Researcher: We need a nanobody against a DUF6504 domain-containing protein from Bacteria. What surface does the starting design cover?

Modeller: One edge of the fold, where greasy strand residues sit between acidic ones, plus a neighbouring loop rich in proline and glycine. The structures are computed models, and the effects of every swap on binding are computational estimates drawn from them; none has been measured or tested by experiment.

Researcher: Here are the sequences, numbered sequentially along each chain rather than by an antibody scheme.
Target: MKRYPLLQVECGPGQEPVQIRFRGQALQVLELLECWQDTGCWWAGESEKTFYRLVFEDQSVREIFYDRKENSWYLYKTYD
Starting nanobody: EVQLVESGGGLVQAGGSLRLSCVASGITLGRNLMAWYRQPPGNERDWVATILGGYPWYADSVKGRFTVSRDNAKNTLYLQMNSLEPEDTATYYCWDARYRIWGQGTLVTVSS

Computed backbone of the complex, before any changes:
């Protein structure tokens, strides 16, 4: 079973991802490119995992996801 | 010059509606994380709504009454406010996370 690195994600008041901290590096979220659940993006939050493809302040693009059962955030993919 | 300018505020009776605009100049809004905040007289700024890409979030106090949206062709963020209550009286500000800038604010007064 593939295990993804745990992220500390700071959320805004609406529980939107606004900053990540991974291995001591804090990066602000600037843009959302795509949001999906297992097969597509659902805003209702009813699926087990919600994925976000985000642009951060250092211009990096990363995918992160929130796991509702574990109540935790994980790094899924880094583009570069 | 990078600037956000809010407009559309004014005096409205309870139950009424207003649409606020936040026009960006010197920048392209695109899919930036943007938000509306409000500052009631004599109080701190409270979060109202956020848009990230095309996905909105709302404070519980405004859910179902307010709608945030963005028109990238007009480089403008909107806040549609319906069923206004006296408790919505505040100066409303827009915020852009990419450029870390605030607008100057637009006053909304809701009379009973």
């Amino acid at each position: 079973m593939k295990r993804y690195p745990l992220l500390q994600v700071e959320c805004g008041p609406g529980q939107e991802p606004v900053q990540i901290r991974f291995r001591g590096q804090a990066l602000q979220v600037l843009e959302l490119l795509e949001c999906w659940q297992d097969t597509g993006c659902w805003w209702a939050g009813e699926s087990e995992k919600t994925f976000y493809r985000l642009v951060f302040e250092d211009q990096s693009v990363r995918e992160i996801f929130y796991d509702r059962k574990e109540n935790s955030w994980y790094l899924y993919k880094t583009y570069d | 010059e990078v600037q956000l300018v809010e407009s559309g505020g004014g005096l409205v009776q309870a139950g009424g509606s207003l649409r606020l605009s936040c026009v960006a100049s010197g920048i392209t809004l695109g899919r930036n994380l943007m938000a509306w905040y409000r500052q009631p007289p004599g109080n701190e700024r409270d979060w109202v709504a956020t848009i990230l890409g095309g996905y909105p979030w709302y404070a519980d106090s405004v859910k179902g009454r307010f709608t945030v949206s963005r028109d990238n062709a007009k480089n403008t963020l909107y806040l549609q406010m319906n069923s206004l209550e006296p408790e919505d009286t505040a100066t409303y500000y827009c915020w852009d996370a990419r450029y870390r800038i605030w607008g100057q604010g637009t006053l909304v007064t809701v009379s009973s």
Which contacts does the starting template make?

Modeller: In CDR1, R31 packs on the target's L32 and L33, and L33 shares a backbone–backbone hydrogen bond with its L30. In CDR2, T50 hydrogen-bonds E16, L52 packs on V29, E31 and L32, Y55 covers L32 and C35, and W57 packs on G14 and E16 while its side chain hydrogen-bonds G14's backbone. Framework W47 rests on P13 and G14. In CDR3, R98 pairs with E31 and R100 with E57.

Researcher: Would you expect L33→P/L52→G/R98→T to destabilise the complex?

Modeller: Yes, the complex is likely destabilised, and the template stays. The model no longer settles on a binding pose, so the new contacts are unknown. L52 packed on the target's V29, E31 and L32; glycine has no side chain to do that, which may be part of the cost.

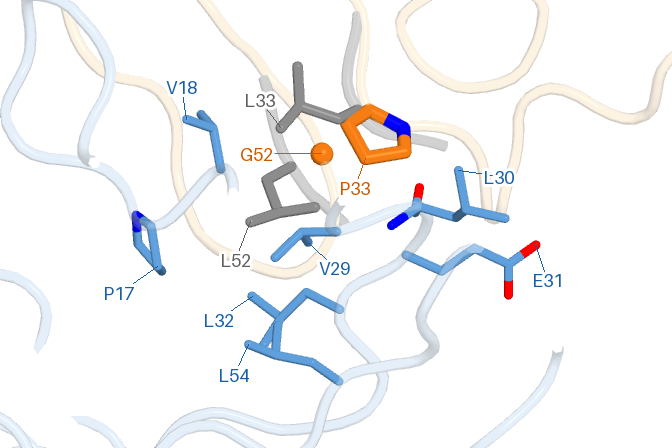
L33→P and L52→G laid onto the earlier design's pose, with the old side chains gray, the new ones orange and target residues including V29, L30 and L32 blue. Each close-up shows one of several predicted models, with close polar atoms joined by dashes; the text counts only contacts that most of the models share.

Researcher: Does N32→K/T50→I/R100→S weaken or strengthen binding to the target?

Modeller: Weakens, by prediction, so the template is unchanged. No reliable pose emerges. N32 only grazed the target's L30 and E31, but T50 hydrogen-bonded E16 and R100 paired with E57. Isoleucine's side chain cannot hydrogen-bond, a plausible reason for some of the loss.

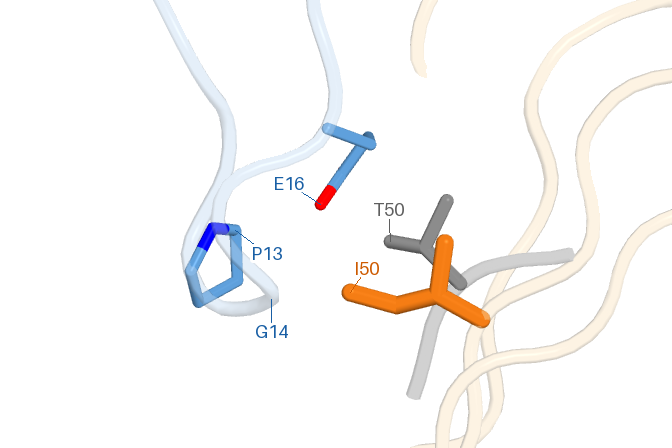
T50→I beside the target's P13, G14 and E16.

Researcher: Does L52→F/P56→Y/W57→Y reduce the binder's affinity?

Modeller: Yes, predicted affinity seems to decrease, and we keep the template. P56 had no steady contact, whereas L52 lay on the target's V29, E31 and L32, and W57 on G14 and E16. Tyrosine is smaller than tryptophan and may cover that loop less well, but the uncertain pose can't confirm it.

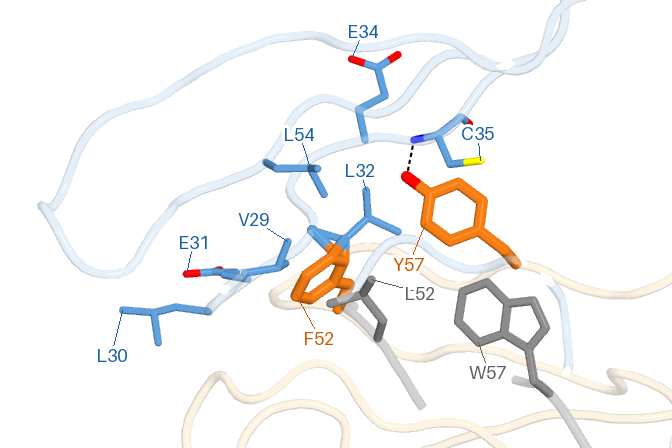
L52→F and W57→Y, with the target's V29, L32, E34 and C35 among the residues drawn.

Researcher: Predict the consequence of R31→S/G53→V/Y55→D for target engagement.

Modeller: Probably weaker engagement; the template holds. R31 packed on the target's L32 and L33, Y55 on L32 and C35, while G53 made only slight contact with L32. The variant's pose is unresolved. Putting a small, charged aspartate where an aromatic ring covered greasy L32 is a likely problem.

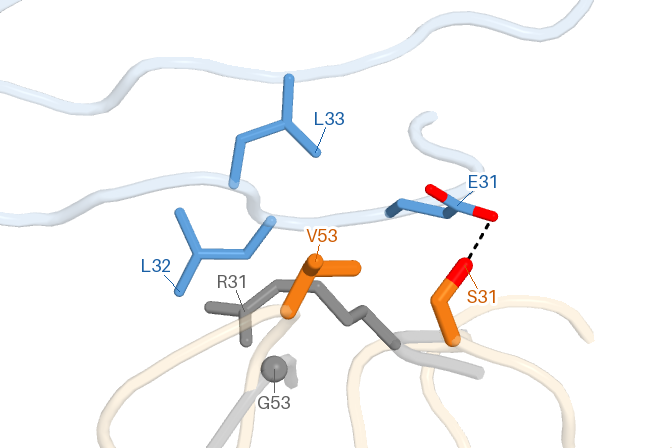
R31→S and G53→V near the target's E31, L32 and L33.

Researcher: Assess whether L33→Q/L52→V damages binding.

Modeller: It does; predicted binding suffers, and the template remains. L33 contributed a backbone hydrogen bond to the target's L30, and L52 packed on V29, E31 and L32. With no dependable pose, neither contact can be followed. Valine is smaller than leucine, so it perhaps fills the space at 52 less well.

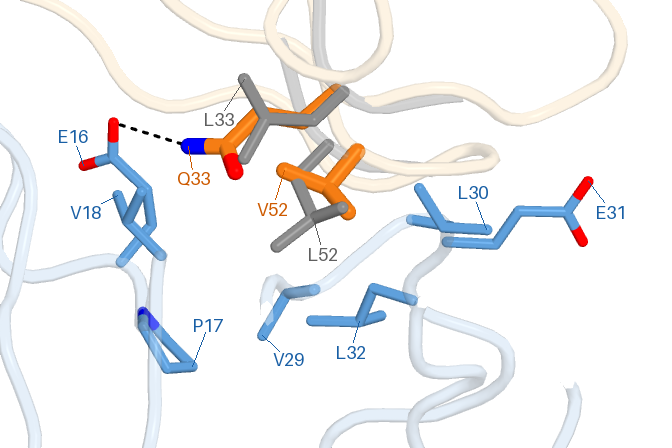
L52→V and L33→Q, with the target's V18, V29, L30 and L32 among the residues drawn.

Researcher: Would the binder bind better or worse after N32→D/T50→N/L52→M?

Modeller: Worse, apparently, on the model's estimate, so nothing carries forward. N32 sat loosely by the target's L30 and E31, T50 hydrogen-bonded E16, and L52 packed on V29, E31 and L32. The new arrangement is unclear. D32 would put a negative charge near the target's negative E31, and that may repel.

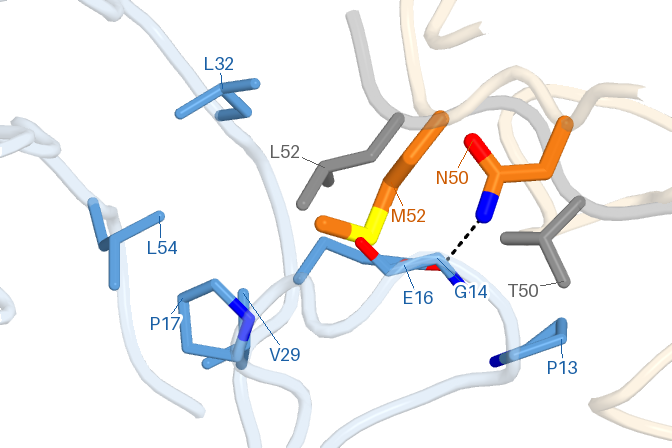
L52→M and T50→N, with the target's G14, E16, V29 and L32 among the residues drawn.

Researcher: Would L33→F/Y55→I destabilise the complex?

Modeller: No, the complex is likely stabilised, and both swaps enter the template. F33 keeps the backbone hydrogen bond to the target's L30 and adds packing on E16 and V18, probably because its side chain is larger. I55 still covers L32 and C35, and the unchanged W57 gains P17. The two swaps came together, so credit can't be divided.

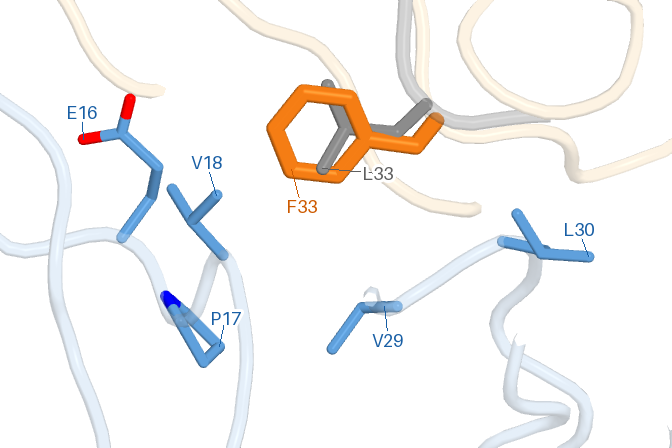
L33→F beside the target's E16, V18 and L30.

Researcher: From that template, does F33→L/L52→F weaken or strengthen binding?

Modeller: Weakens, the model predicts; F33 and L52 stay. F33 had packed on the target's E16 and V18, and L52 on V29, E31 and L32. The pose becomes uncertain. Phenylalanine is bulkier than leucine and may crowd position 52, though the reversal at 33 could matter as well.

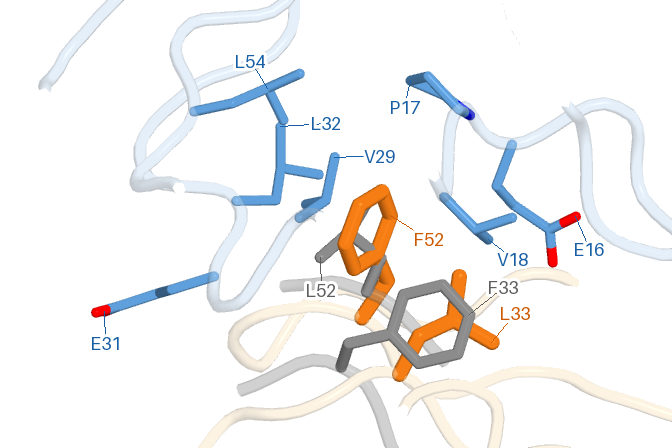
L52→F and F33→L, with the target's E16, V18, V29 and L32 among the residues drawn.

Researcher: Does R31→W/R98→M reduce the binder's affinity?

Modeller: Yes, affinity seems to decrease by a wide margin in the prediction, and the template stands. In it, R31 hydrogen-bonds the backbone of the target's L32 through both its own backbone and its side chain, while R98 packs on L30 and pairs with E31. Methionine carries no charge to pair with that glutamate, a likely loss. The variant's own pose is doubtful.

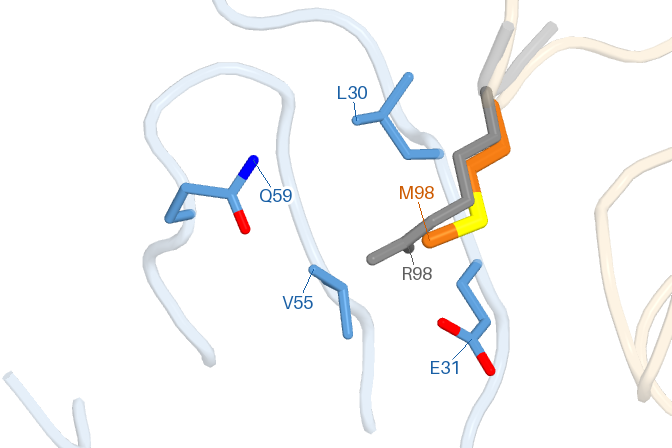
R98→M near the target's L30, E31, V55 and Q59.

Researcher: Predict the consequence of N32→Y/I55→Y/A97→R for target engagement.

Modeller: Probably much stronger engagement, so all three swaps join the template. Y32 now packs on the target's L30. Y55 covers L32, E34 and C35, and its side chain hydrogen-bonds C35's backbone. R97 packs on V18 and hydrogen-bonds Q28, where A97 made only slight contact with V29 and L30; its longer, polar side chain probably helps. W57 gains L32 but loses P17, F33 loses its backbone bond to L30, and L52 loses V29. No single swap is isolated.

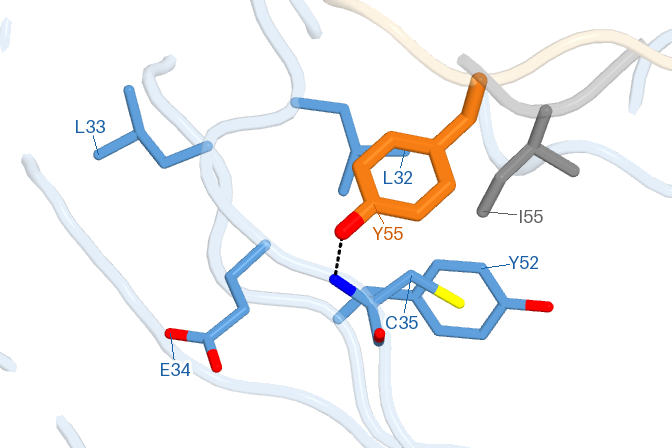
I55→Y beside the target's L32, E34 and C35.

Researcher: Assess whether R31→A/F33→Y/L52→V damages binding.

Modeller: It does; predicted binding suffers badly, and the template is kept. There, R31 packs on and pairs with the target's E31; A31 makes no steady contact. Y33 retains E16 and V18 and even adds a hydrogen bond to E16, but V52 only skims the strand and T50 loses its bond to E16. Losing the charge pair at 31 probably contributes.

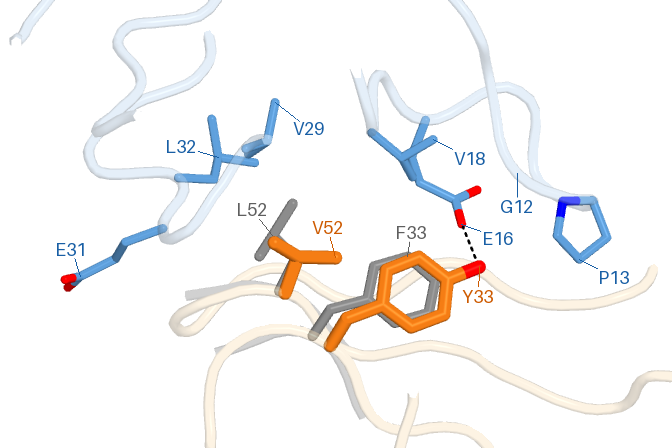
F33→Y and L52→V, with the target's E16, V18, E31 and L32 among the residues drawn.

Researcher: Would the binder bind better or worse after R31→M/L52→R?

Modeller: Worse, apparently, and by a large predicted margin; the template survives intact. R31 had paired with the target's E31, and L52 had packed on E31 and L32. The model finds no trustworthy pose. A charged arginine at 52 probably suits greasy L32 poorly.

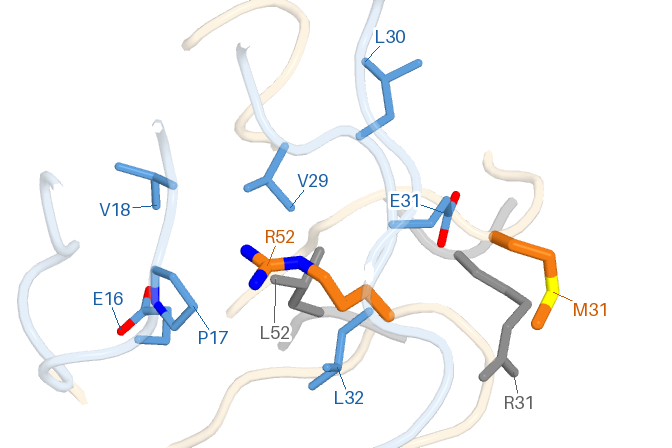
L52→R and R31→M, with the target's V18, V29, E31 and L32 among the residues drawn.

Researcher: Would you expect Y55→S/W57→Y to destabilise the complex?

Modeller: Yes, the complex is likely destabilised, severely, and neither swap is retained. S55 only grazes the target's L32, losing E34, C35 and the hydrogen bond; it is probably too small to cover them. Y57 keeps E16 but not G14 or L32. The binder also shifts: F33 trades E16 for G12 and P13, L52 gains V29, and T50 loses E16.

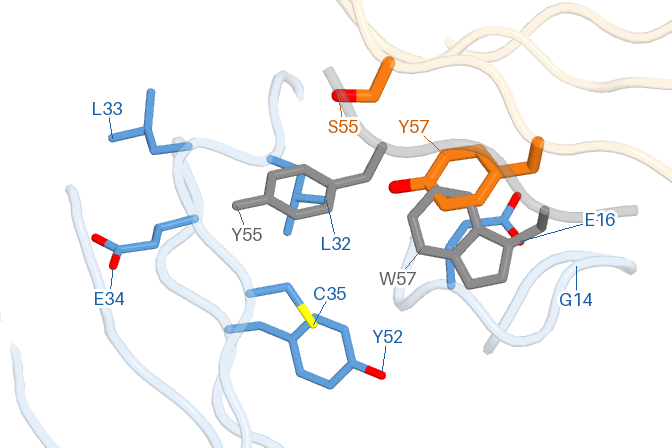
W57→Y and Y55→S, with the target's G14, E16, L32 and C35 among the residues drawn.

Researcher: Does R31→H/R97→E weaken or strengthen binding?

Modeller: Weakens, and heavily, in the prediction; both arginines stay. R31 paired with the target's E31, and R97 packed on V18 and hydrogen-bonded Q28. Histidine is a less dependable positive charge than arginine, which may cost the first contact. The unresolved pose leaves the second open.

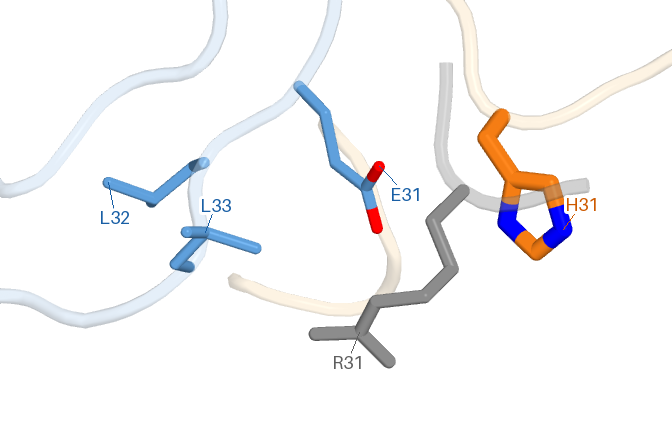
R31→H near the target's E31, L32 and L33.

Researcher: Does F33→L/M34→H reduce the binder's affinity?

Modeller: No, predicted affinity seems to increase, and the template takes both swaps. The contacts don't explain why. L33 keeps the target's V18 but gives up E16, T50 loses its hydrogen bond to E16, and position 34 has no steady target contact before or after. The one gain is R98 packing on L30.

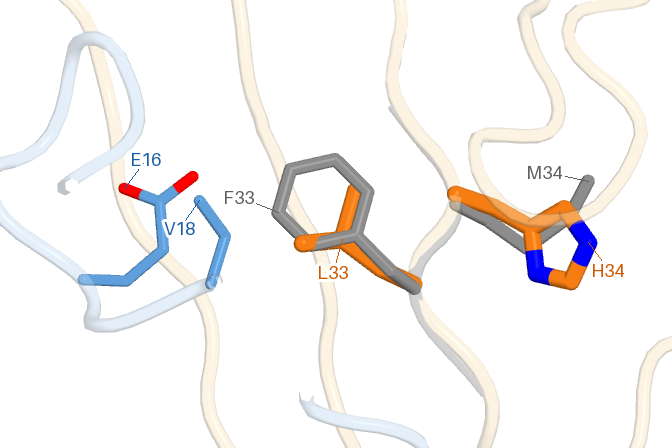
F33→L and M34→H near the target's E16 and V18.

Researcher: Predict the consequence of Y55→E/R97→A for target engagement.

Modeller: Probably much weaker engagement, so the template keeps Y55 and R97. Y55 covered the target's L32, E34 and C35 and bonded C35's backbone; R97 held V18 and Q28. No firm pose replaces them. E55 would set a negative charge near the target's E34, where repulsion is likely.

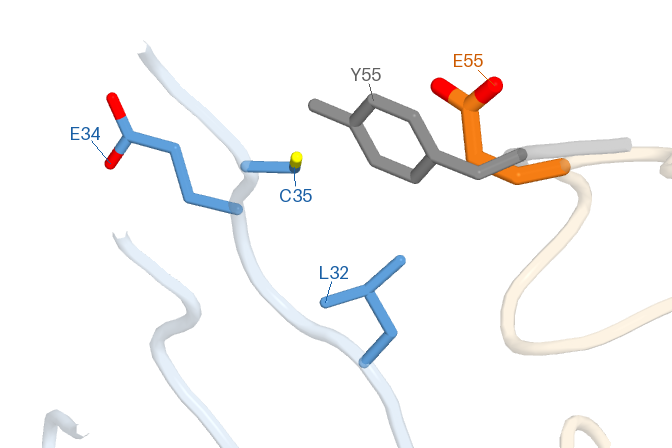
Y55→E beside the target's L32, E34 and C35.

Researcher: Assess whether L52→E/R97→Y/R98→G damages binding.

Modeller: It does; binding suffers greatly in the prediction, and the template is untouched. L52 packed on the target's E31 and L32, R97 on V18 with a hydrogen bond to Q28, and R98 on L30. Glutamate at 52 probably repels E31. The pose is too uncertain to separate the three swaps.

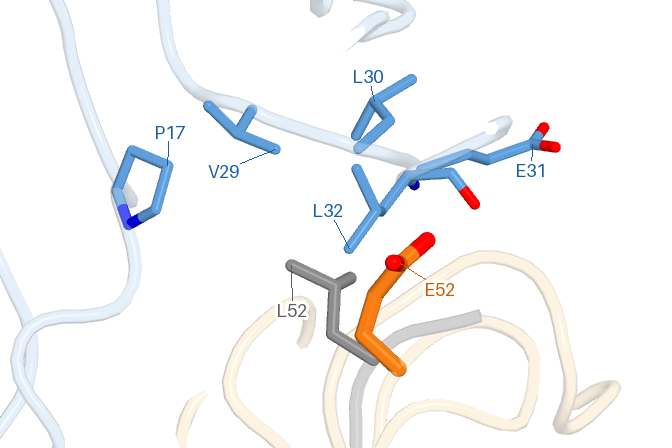
L52→E laid onto the earlier design's pose, with the target's V29, L30, E31 and L32 among the residues drawn.

Researcher: Would the binder bind better or worse after L33→V/R97→K?

Modeller: Worse, apparently, and far worse by the model's estimate; the template stays. K97 keeps both of R97's contacts, packing on the target's V18 and hydrogen-bonding Q28. V33 loses V18 and only brushes V29 and L30, perhaps because valine is shorter than leucine. That makes 33 the more visible loss, without proving it the cause.

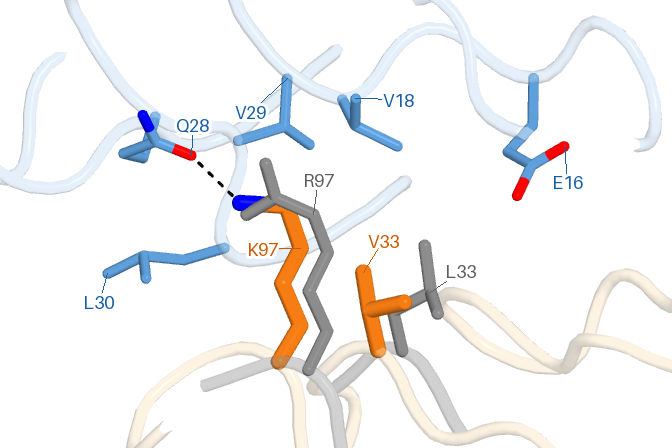
R97→K and L33→V, with the target's V18, Q28 and L30 among the residues drawn.

Researcher: Which design stands at the end, and how does it differ from the start?

Modeller: The template with L33 and H34 is the overall best, predicted to bind far better than the start. With 33 and 55 back to their original residues, the net swaps are N32→Y, M34→H and A97→R.
Final nanobody: EVQLVESGGGLVQAGGSLRLSCVASGITLGRYLHAWYRQPPGNERDWVATILGGYPWYADSVKGRFTVSRDNAKNTLYLQMNSLEPEDTATYYCWDRRYRIWGQGTLVTVSS

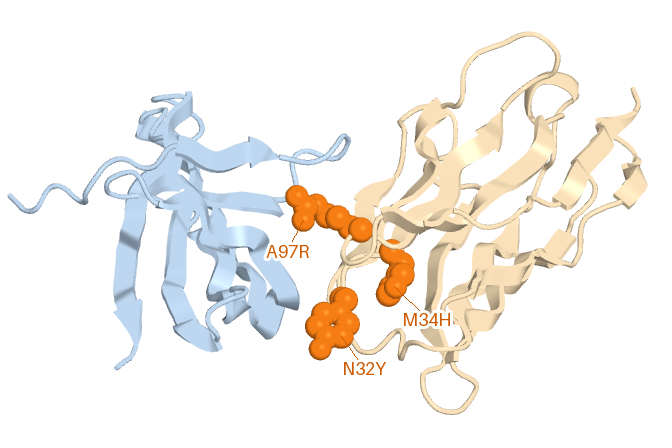
The whole final complex, with the target pale blue, the binder pale orange and the side chains that differ from the start as orange spheres.

Researcher: So what does this target want from a binder?

Modeller: The predictions favor a greasy and aromatic centre flanked by well-placed polar and positive groups. L52 packs on the target's E31 and L32; every replacement tried there, smaller, bulkier or charged, sat in a losing combination. Y55 covers L32, E34 and C35. Isoleucine was acceptable in one improving pair, but serine and acids are best avoided.

At 33, leucine or phenylalanine can reach V18, while proline, glutamine, tyrosine and valine appeared only in losing sets. Y32 adds packing on L30 and E31. W57 and W47 cover the proline–glycine loop; tyrosine at 57 lost both times, and 47 was never varied. T50 sits against E16, and neither isoleucine nor asparagine helped.

In CDR3, the predictions favor arginine at 97 for V18 and Q28, and at 98 for L30. Lysine at 97 preserves the contacts but remains unproven. They favor keeping R31 too: all five replacements lost, although it has no steady contact in the final model. Avoid acids facing E31 and E34. Since swaps always came in groups, these are leanings about positions, not isolated effects.